Client: The target is a glutaredoxin family protein from Tessaracoccus: MAPAARVRLLTRSGCHLCEDAERIVQRTCQARGATYALVDVDSDEALKAEFSDHVPVLIIDDVVRSYWFVDEAALANWL

The starting binder is a nanobody: QVQLVESGGGLVQAGGSLRLSCVVSGSSLDDYNIGWYRQAPGKQRELVAAIQRNGIPGYVDSVKGRFTISKDNAKKTVYLQMNSLKPEDTADYFCNLADPTRPDKSVWGQGTQVTVSS

Backbone model:
């Protein structure tokens, strides 16, 4: 069984910033041998209530690291 | 209680510059990811720039190279320097404070109006 992803990116359909963030997360995780999961913020009422104004949300090891933008160098350093 | 006051809006001709300020009271800036949004008449509010708690800035494509976000922790103030302004930058500009450890609430200011004439 593969281990659970360390990196979660909370996103929403139709979100242009989310598309940009995912490209960075995918590229960085691939380069570092890490896995990530996309989480639809609208699929869970608690996530929707908590994070709707802040998508995309980068979470690493259950710690929120950024809102709205993902910085590639910072992500690499956290991995 | 944490409060925000935006200022620095006004009327400016296209190509001009303005600096918006967001003054925070009741807390340190170090606790927040901070975003500037704008809302033009008849449009949805959109993020334009943000500065993370660790100081890393980010910008949407439409403002890259023209707008700069920065903060001064001693003055508890976040700035948005807006250069090379265009009529399409006309909007109400709002500051938003988001605590990444308490994601269920964020704080909004009342906004400051920017009008860019052609």
């Amino acid at each position: 069984m593969a281990p659970a992803a360390r990196v979660r990116l909370l996103t929403r359909s139709g979100c242009h910033l989310c598309e940009d963030a995912e490209r960075i997360v995918q590229r960085t995780c691939q380069a570092r041998g890490a896995t990530y999961a996309l989480v639809d913020v609208d699929s869970d009422e608690a996530l929707k209530a908590e994070f709707s104004d802040h998508v995309p949300v980068l979470i690493i090891d259950d710690v929120v690291r950024s809102y709205w933008f993902v910085d590639e160098a910072a992500l690499a350093n956290w991995l | 209680q944490v409060q925000l006051v935006e200022s620095g809006g006004g009327l400016v001709q296209a190509g001009g510059s303005l600096r918006l300020s967001c003054v925070v009271s009741g807390s340190s800036l170090d606790d927040y990811n901070i975003g500037w949004y704008r809302q033009a008449p008849g449009k949805q509010r959109e993020l334009v720039a943000a500065i993370q708690r660790n100081g890393i800035p980010g910008y949407v494509d439409s403002v890259k190279g023209r707008f700069t976000i920065s903060k001064d922790n001693a003055k508890k103030t976040v700035y948005l320097q807006m250069n090379s302004l265009k009529p399409e930058d006309t909007a109400d500009y709002f500051c938003n404070l988001a605590d990444p450890t308490r994601p269920d609430k964020s704080v909004w200011g009342q906004g400051t109006q920017v009008t860019v004439s052609s």

Where do they meet?

Consultant: Mainly at the target's V64 to D71, a strand running into a loop, and at its E50, F51, D53 and H54. Numbering is sequential along each chain, not an antibody scheme. The binder's L47 and A50 rest on target W68 and F69, and its Y37 hydrogen-bonds to target W68 and the D53 backbone, with the CDR loops around them. All structures and binding outcomes here are computed, and none has been checked by experiment.

Client: Briefly: the binder substitution P100->R and predicted binding?

Consultant: No real effect. This CDR3 proline lies against target V64, whereas arginine only grazes V64 and Y67. Contacts gained elsewhere, including a hydrogen bond from binder N96 to target H54, may compensate. The starting design stays.

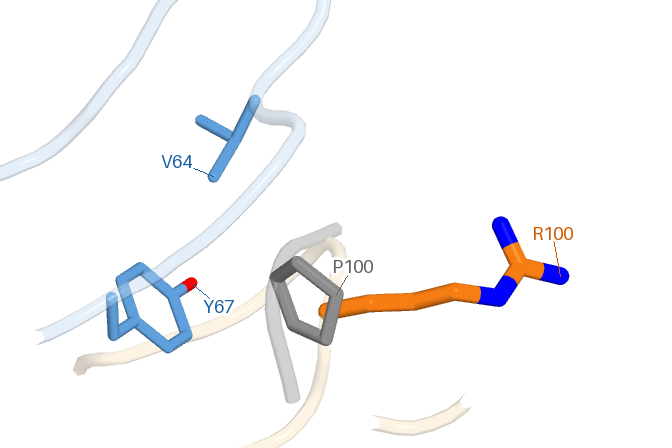
P100->R near target V64 and Y67, with the old side chain gray, the new one orange and target residues blue. Throughout, dashed lines are the polar contacts of just the one model drawn; some don't hold up in repeat predictions, and the text doesn't count them.

Client: Does D30->S leave binding intact?

Consultant: Yes, essentially untouched in the prediction. Neither residue at this CDR1 position makes lasting contact with the target, so the charge seems to matter little. D30 stays.

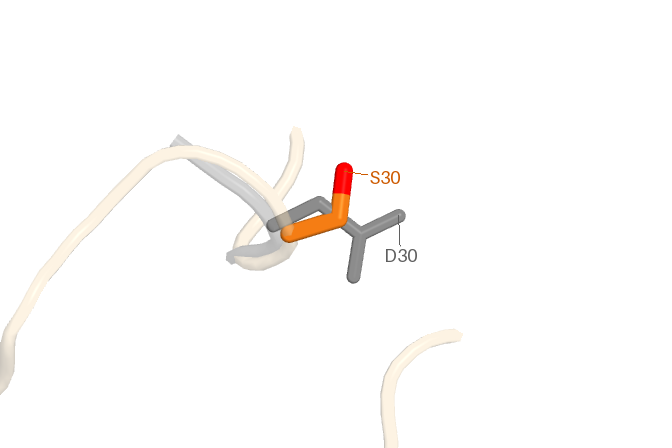
D30->S, with no target residue close enough to show.

Client: True or false: the G58->F mutant would outperform the best design so far.

Consultant: False, it is predicted to do far worse. This CDR2 glycine just brushes target F69, and with phenylalanine no reliable complex emerges. There may be no room for a ring.

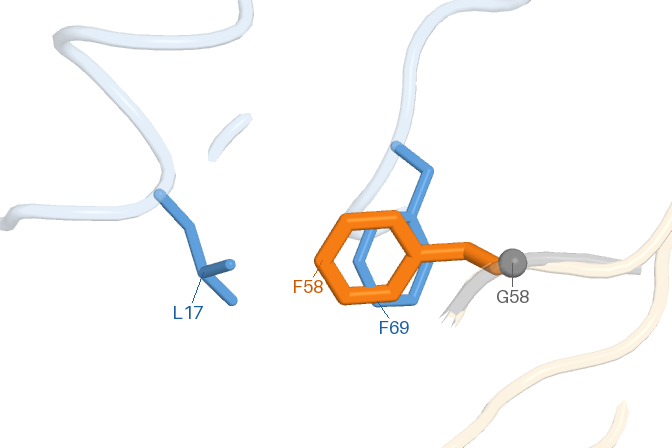
G58->F overlaid on the earlier design's pose, with target L17 and F69.

Client: Suppose I56->Y were present. Would this be a poorer binder?

Consultant: No, a better one, as modelled. Isoleucine in CDR2 touches target D71, while tyrosine also reaches V70. Its broad ring probably covers more of that loop. This becomes the best design so far.

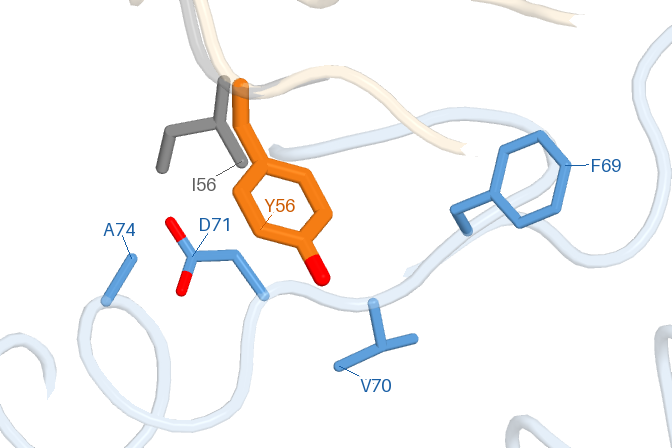
I56->Y with target F69, V70, D71 and A74.

Client: What happens to binding if that tyrosine is replaced, Y56->R?

Consultant: Predicted binding decreases. Arginine forms a salt bridge with target D71 but gives up V70, and binder W108 picks up target D53. A charge pair, which competes with water, seems worth less here than the ring's packing. Y56 stays.

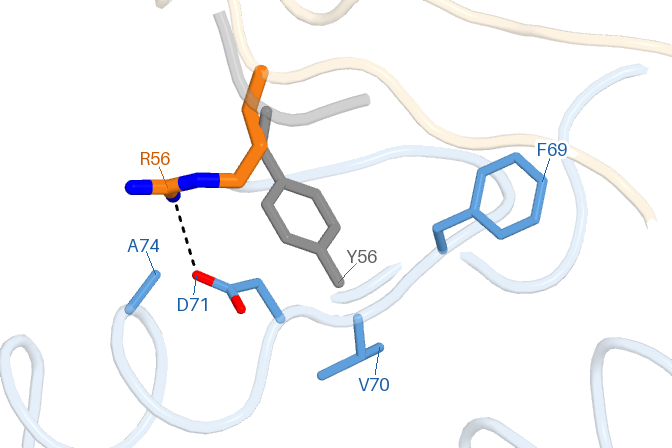
Y56->R with target F69, V70, D71 and A74.

Client: Briefly: Q52->I and binding?

Consultant: It impairs predicted binding severely. This CDR2 glutamine lies against target S66 and hydrogen-bonds to the Y67 backbone. With isoleucine, no dependable binding arrangement is found. The lost polar group or the branched shape could be responsible.

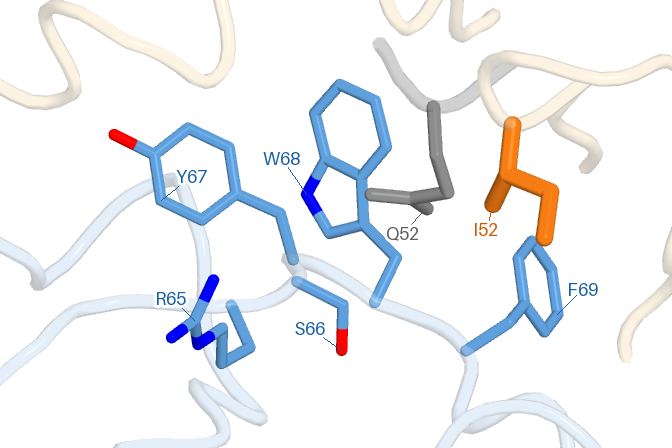
Q52->I beside target R65 through F69.

Client: Does A98->T leave binding intact?

Consultant: No, it is expected to impair it. This CDR3 alanine nestles against target H54 and Y67. Threonine keeps both and adds a hydrogen bond to H54, but binder P100 leaves target V64 while bonding to Y67 through its backbone. The extra bulk may shift the loop.

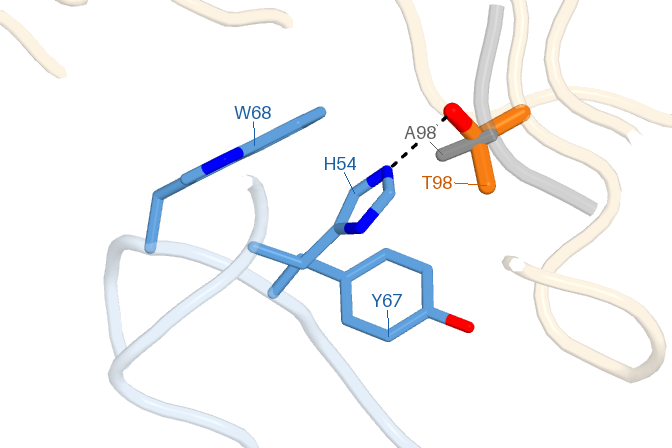
A98->T with target H54, Y67 and W68.

Client: True or false: D104->N would beat the best design so far.

Consultant: False, the two are predicted to tie. This CDR3 aspartate sits at the fringe of target E50, another acid, and neutral asparagine settles against it. Removing the charge is apparently not enough to help, so D104 stays.

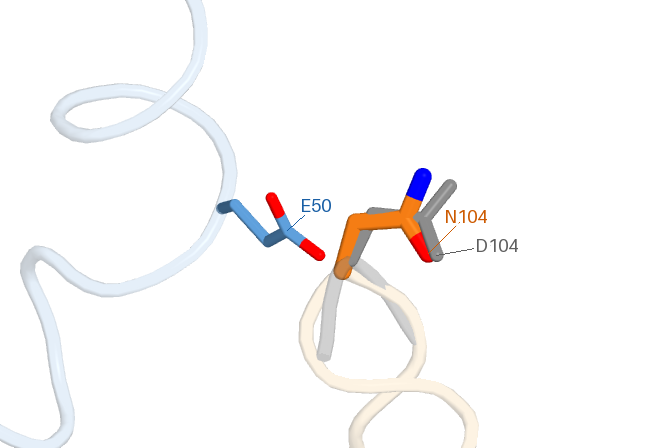
D104->N beside target E50.

Client: Suppose Q52->L were present. Would binding be poorer?

Consultant: No, about as good as before in the model. Leucine keeps target S66 and loses the bond to the Y67 backbone, while new hydrogen bonds join binder N54 to target D71 and the binder's D99 backbone to target Y67. Glutamine's bond thus looks dispensable, and isoleucine's problem is more likely its branching next to the backbone. Q52 stays.

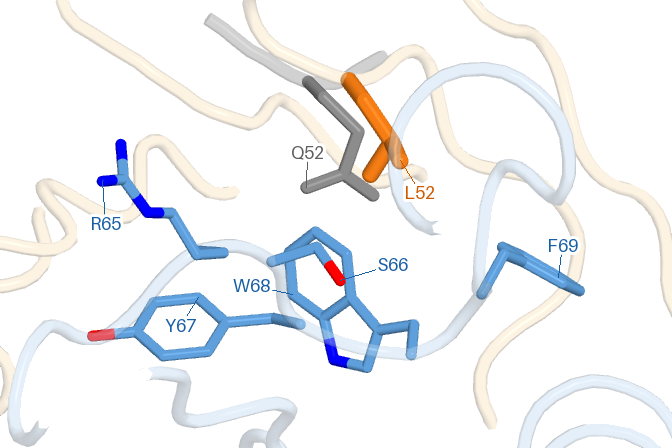
Q52->L beside target R65 through F69.

Client: What happens to binding with G58->H?

Consultant: Predicted binding falls steeply. In place of glycine's light touch on target F69, histidine yields no credible complex. A polar ring seems no more welcome than a greasy one.

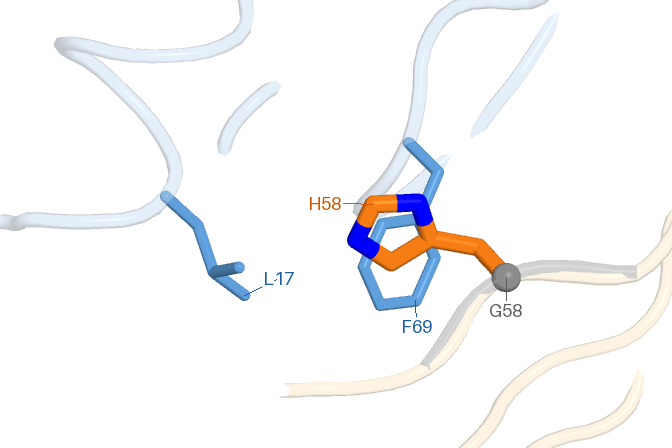
G58->H overlaid on the earlier design's pose, with target L17 and F69.

Client: Briefly: Y59->F and binding?

Consultant: No effect to speak of is predicted. Both rings at this CDR2 position only skim target F69, so the hydroxyl appears to add little. Y59 stays.

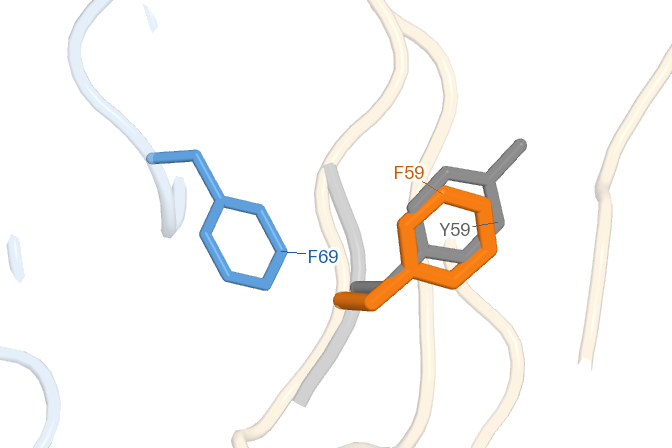
Y59->F near target F69.

Client: Does G58->P leave binding intact?

Consultant: No, it impairs predicted binding badly. Again the design has no convincing placement on the target. With all three replacements failing, the spot beside target F69 probably needs glycine's small size, its backbone freedom, or both.

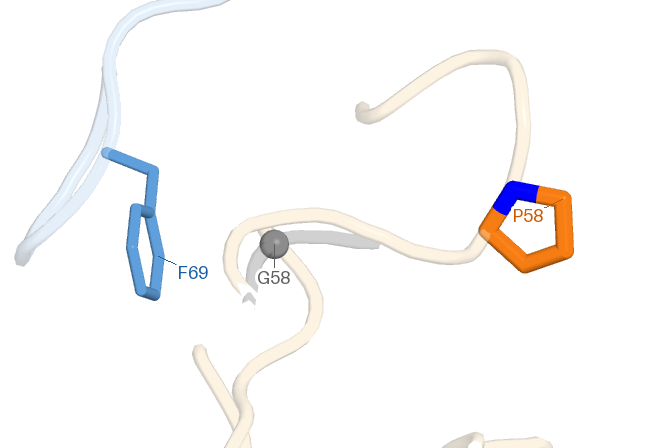
G58->P overlaid on the earlier design's pose, with target F69.

Client: True or false: N54->V would outperform the best design so far.

Consultant: False, it is expected to underperform. This CDR2 asparagine lies at the edge of target D71 and A74. Valine instead brushes target W78, and binder Y56 gains A74. These light contacts explain little, though valine cannot offer D71 a side-chain hydrogen bond.

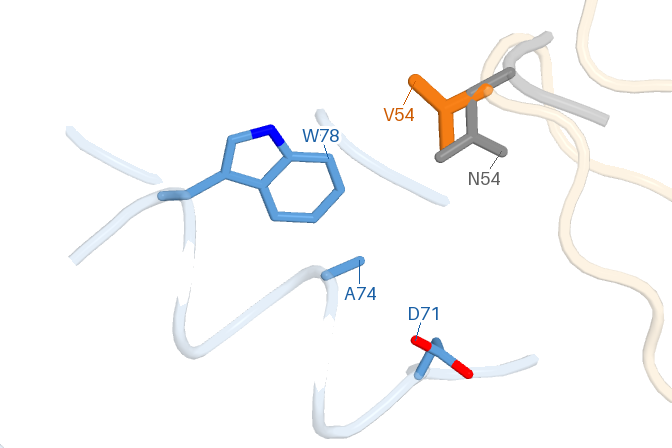
N54->V with target D71, A74 and W78.

Client: Suppose P100->L were present. Would this be a poorer binder?

Consultant: No, the prediction is a better one. Proline touches target V64, while leucine lies against S66 and Y67. Binder A98 gains target W68, the binder's D99 backbone bonds to target Y67, and binder Q52 leaves target S66 and Y67 to bond with the F69 backbone. Since arginine brings no gain, the benefit probably comes from leucine's nonpolar fit more than from losing proline. The best design so far now carries Y56 and L100.

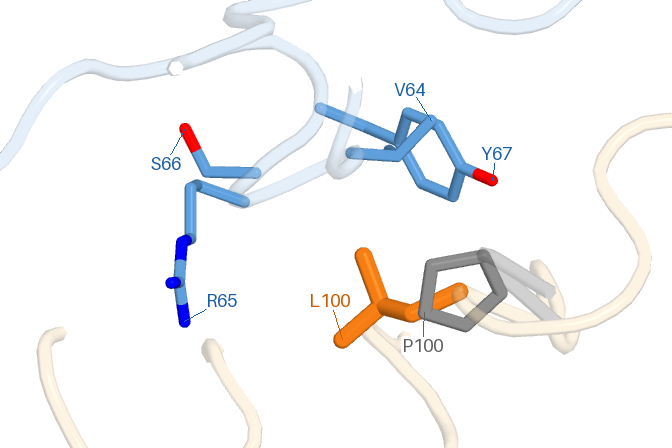
P100->L beside target V64, R65, S66 and Y67.

Client: What happens to binding with A98->P?

Consultant: It decreases, as computed. Proline keeps alanine's contacts with target H54, Y67 and W68, but the surroundings rearrange. Binder Q52 returns to the target's Y67 backbone, and binder P103 loses a backbone bond to target H54. A new salt bridge from binder R45 to target D53 does not rescue it. As with threonine, anything bigger than alanine may unsettle the loop.

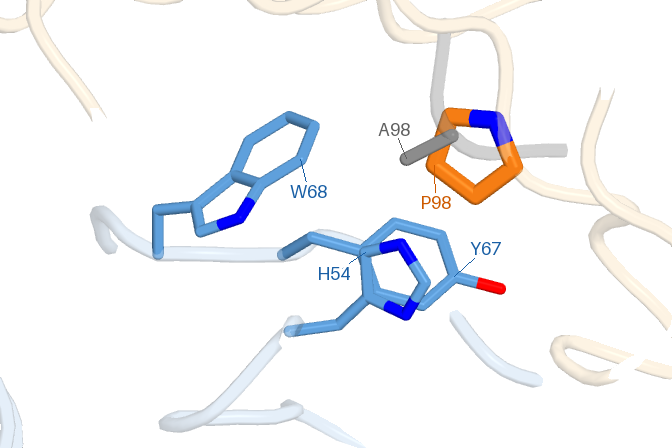
A98->P with target H54, Y67 and W68.

Client: Briefly: D99->F and binding?

Consultant: It impairs predicted binding. Both residues at this CDR3 position bond to target Y67 through their backbone, and the ring finds no partner. Binder L100 loses target S66, while binder Q52 gains a bond to the target's Y67 backbone. Aspartate may help shape the loop, but the contacts leave the cause unclear.

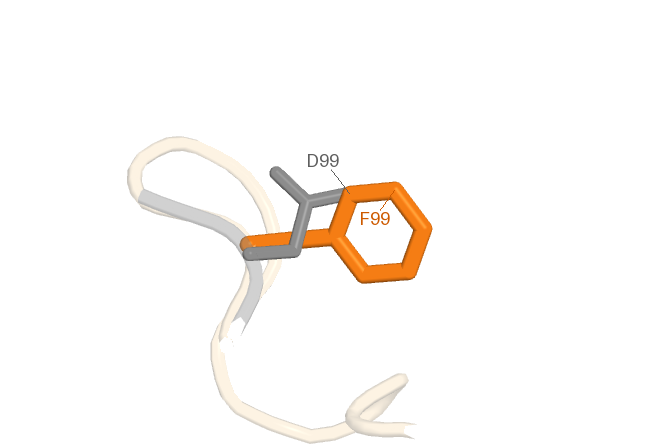
D99->F, with no target residue close enough to show.

Client: Does I34->L leave binding intact?

Consultant: No, it is modelled as weaker. Either residue in CDR1 hardly reaches target W68, but with leucine the neighbouring binder N33 stops packing against target Y67. Isoleucine may act indirectly, holding that neighbour in place.

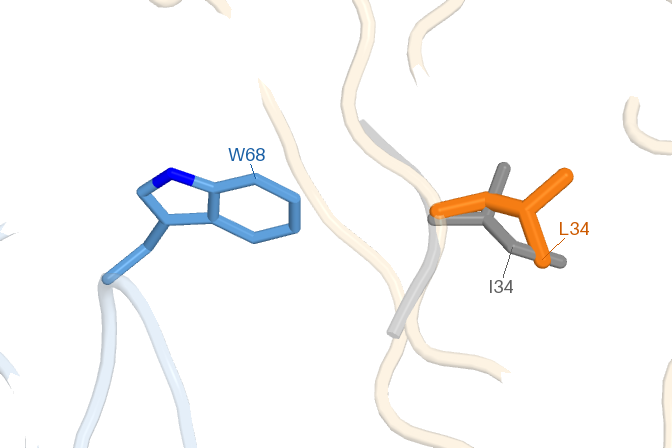
I34->L near target W68.

Client: True or false: D104->G would outperform the best design so far.

Consultant: True, and by a wide predicted margin. Aspartate here presses against the like-charged target E50, while glycine only skims E50, F51, H54 and Y67. Binder Y37 gains packing on target W68, binder N96 bonds to target H54, and binder P103 reaches target V64, although L100's contact with target S66 and P103's bond to target H54 go. Given the earlier tie with asparagine, room or flexibility probably matters beyond charge relief. G104 is carried forward.

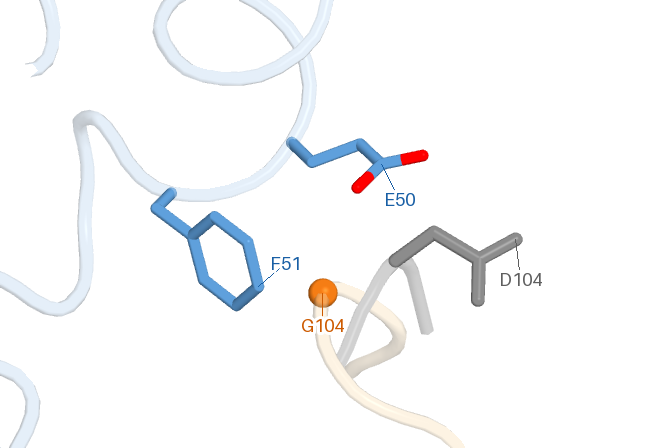
D104->G beside target E50 and F51.

Client: Suppose G104->Y were present. Would binding be poorer?

Consultant: Yes, far poorer in the prediction. Tyrosine trades glycine's light contacts for packing against target E50. Binder P103 loses target V64, and binder N33 loses its bond to the target's Y67 backbone. The bulk plausibly stops CDR3 from seating closely.

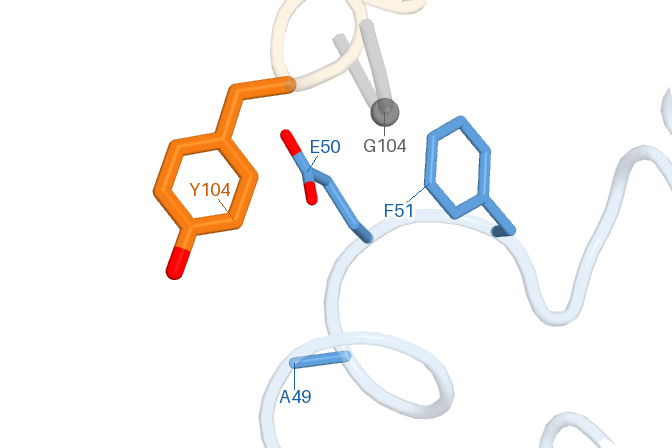
G104->Y beside target A49, E50 and F51.

Client: Which design is best overall?

Consultant: The one with I56->Y/P100->L/D104->G, predicted to bind far better than the start, with a confidently modelled interface: QVQLVESGGGLVQAGGSLRLSCVVSGSSLDDYNIGWYRQAPGKQRELVAAIQRNGYPGYVDSVKGRFTISKDNAKKTVYLQMNSLKPEDTADYFCNLADLTRPGKSVWGQGTQVTVSS

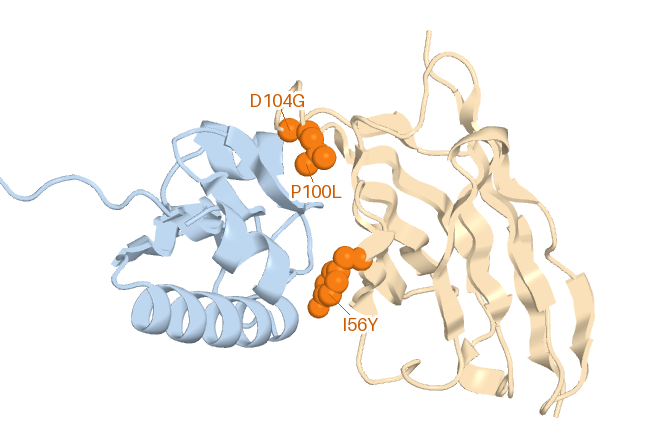
The final complex, with the target pale blue, the binder pale orange and the changed side chains as orange spheres.

Client: So what does this target want from a binder?

Consultant: The predictions favor close cover of its aromatic Y67, W68 and F69. In the final model the binder does this with N33, Y37, L47, A50 and A98, though of these only position 98 is varied, and there alanine does best. Binder Q52, N54 and N96 add hydrogen bonds to the target's F69 backbone, D71 and H54 respectively, and binder P103 rests on target F51 and V64.

On the binder, the predictions also favor tyrosine at 56 over target V70 and D71, leucine at 100, which ends up against target V64 and Y67, and glycine at both 58 and 104. Position 52 accepts glutamine or leucine, I34 and D99 are best kept, and the substitutions at 30 and 59 make little difference. They disfavor rings at 58, 98, 99 and 104, branching next to the backbone at 52, 54 and 98, and trading the packing at 56 for a salt bridge.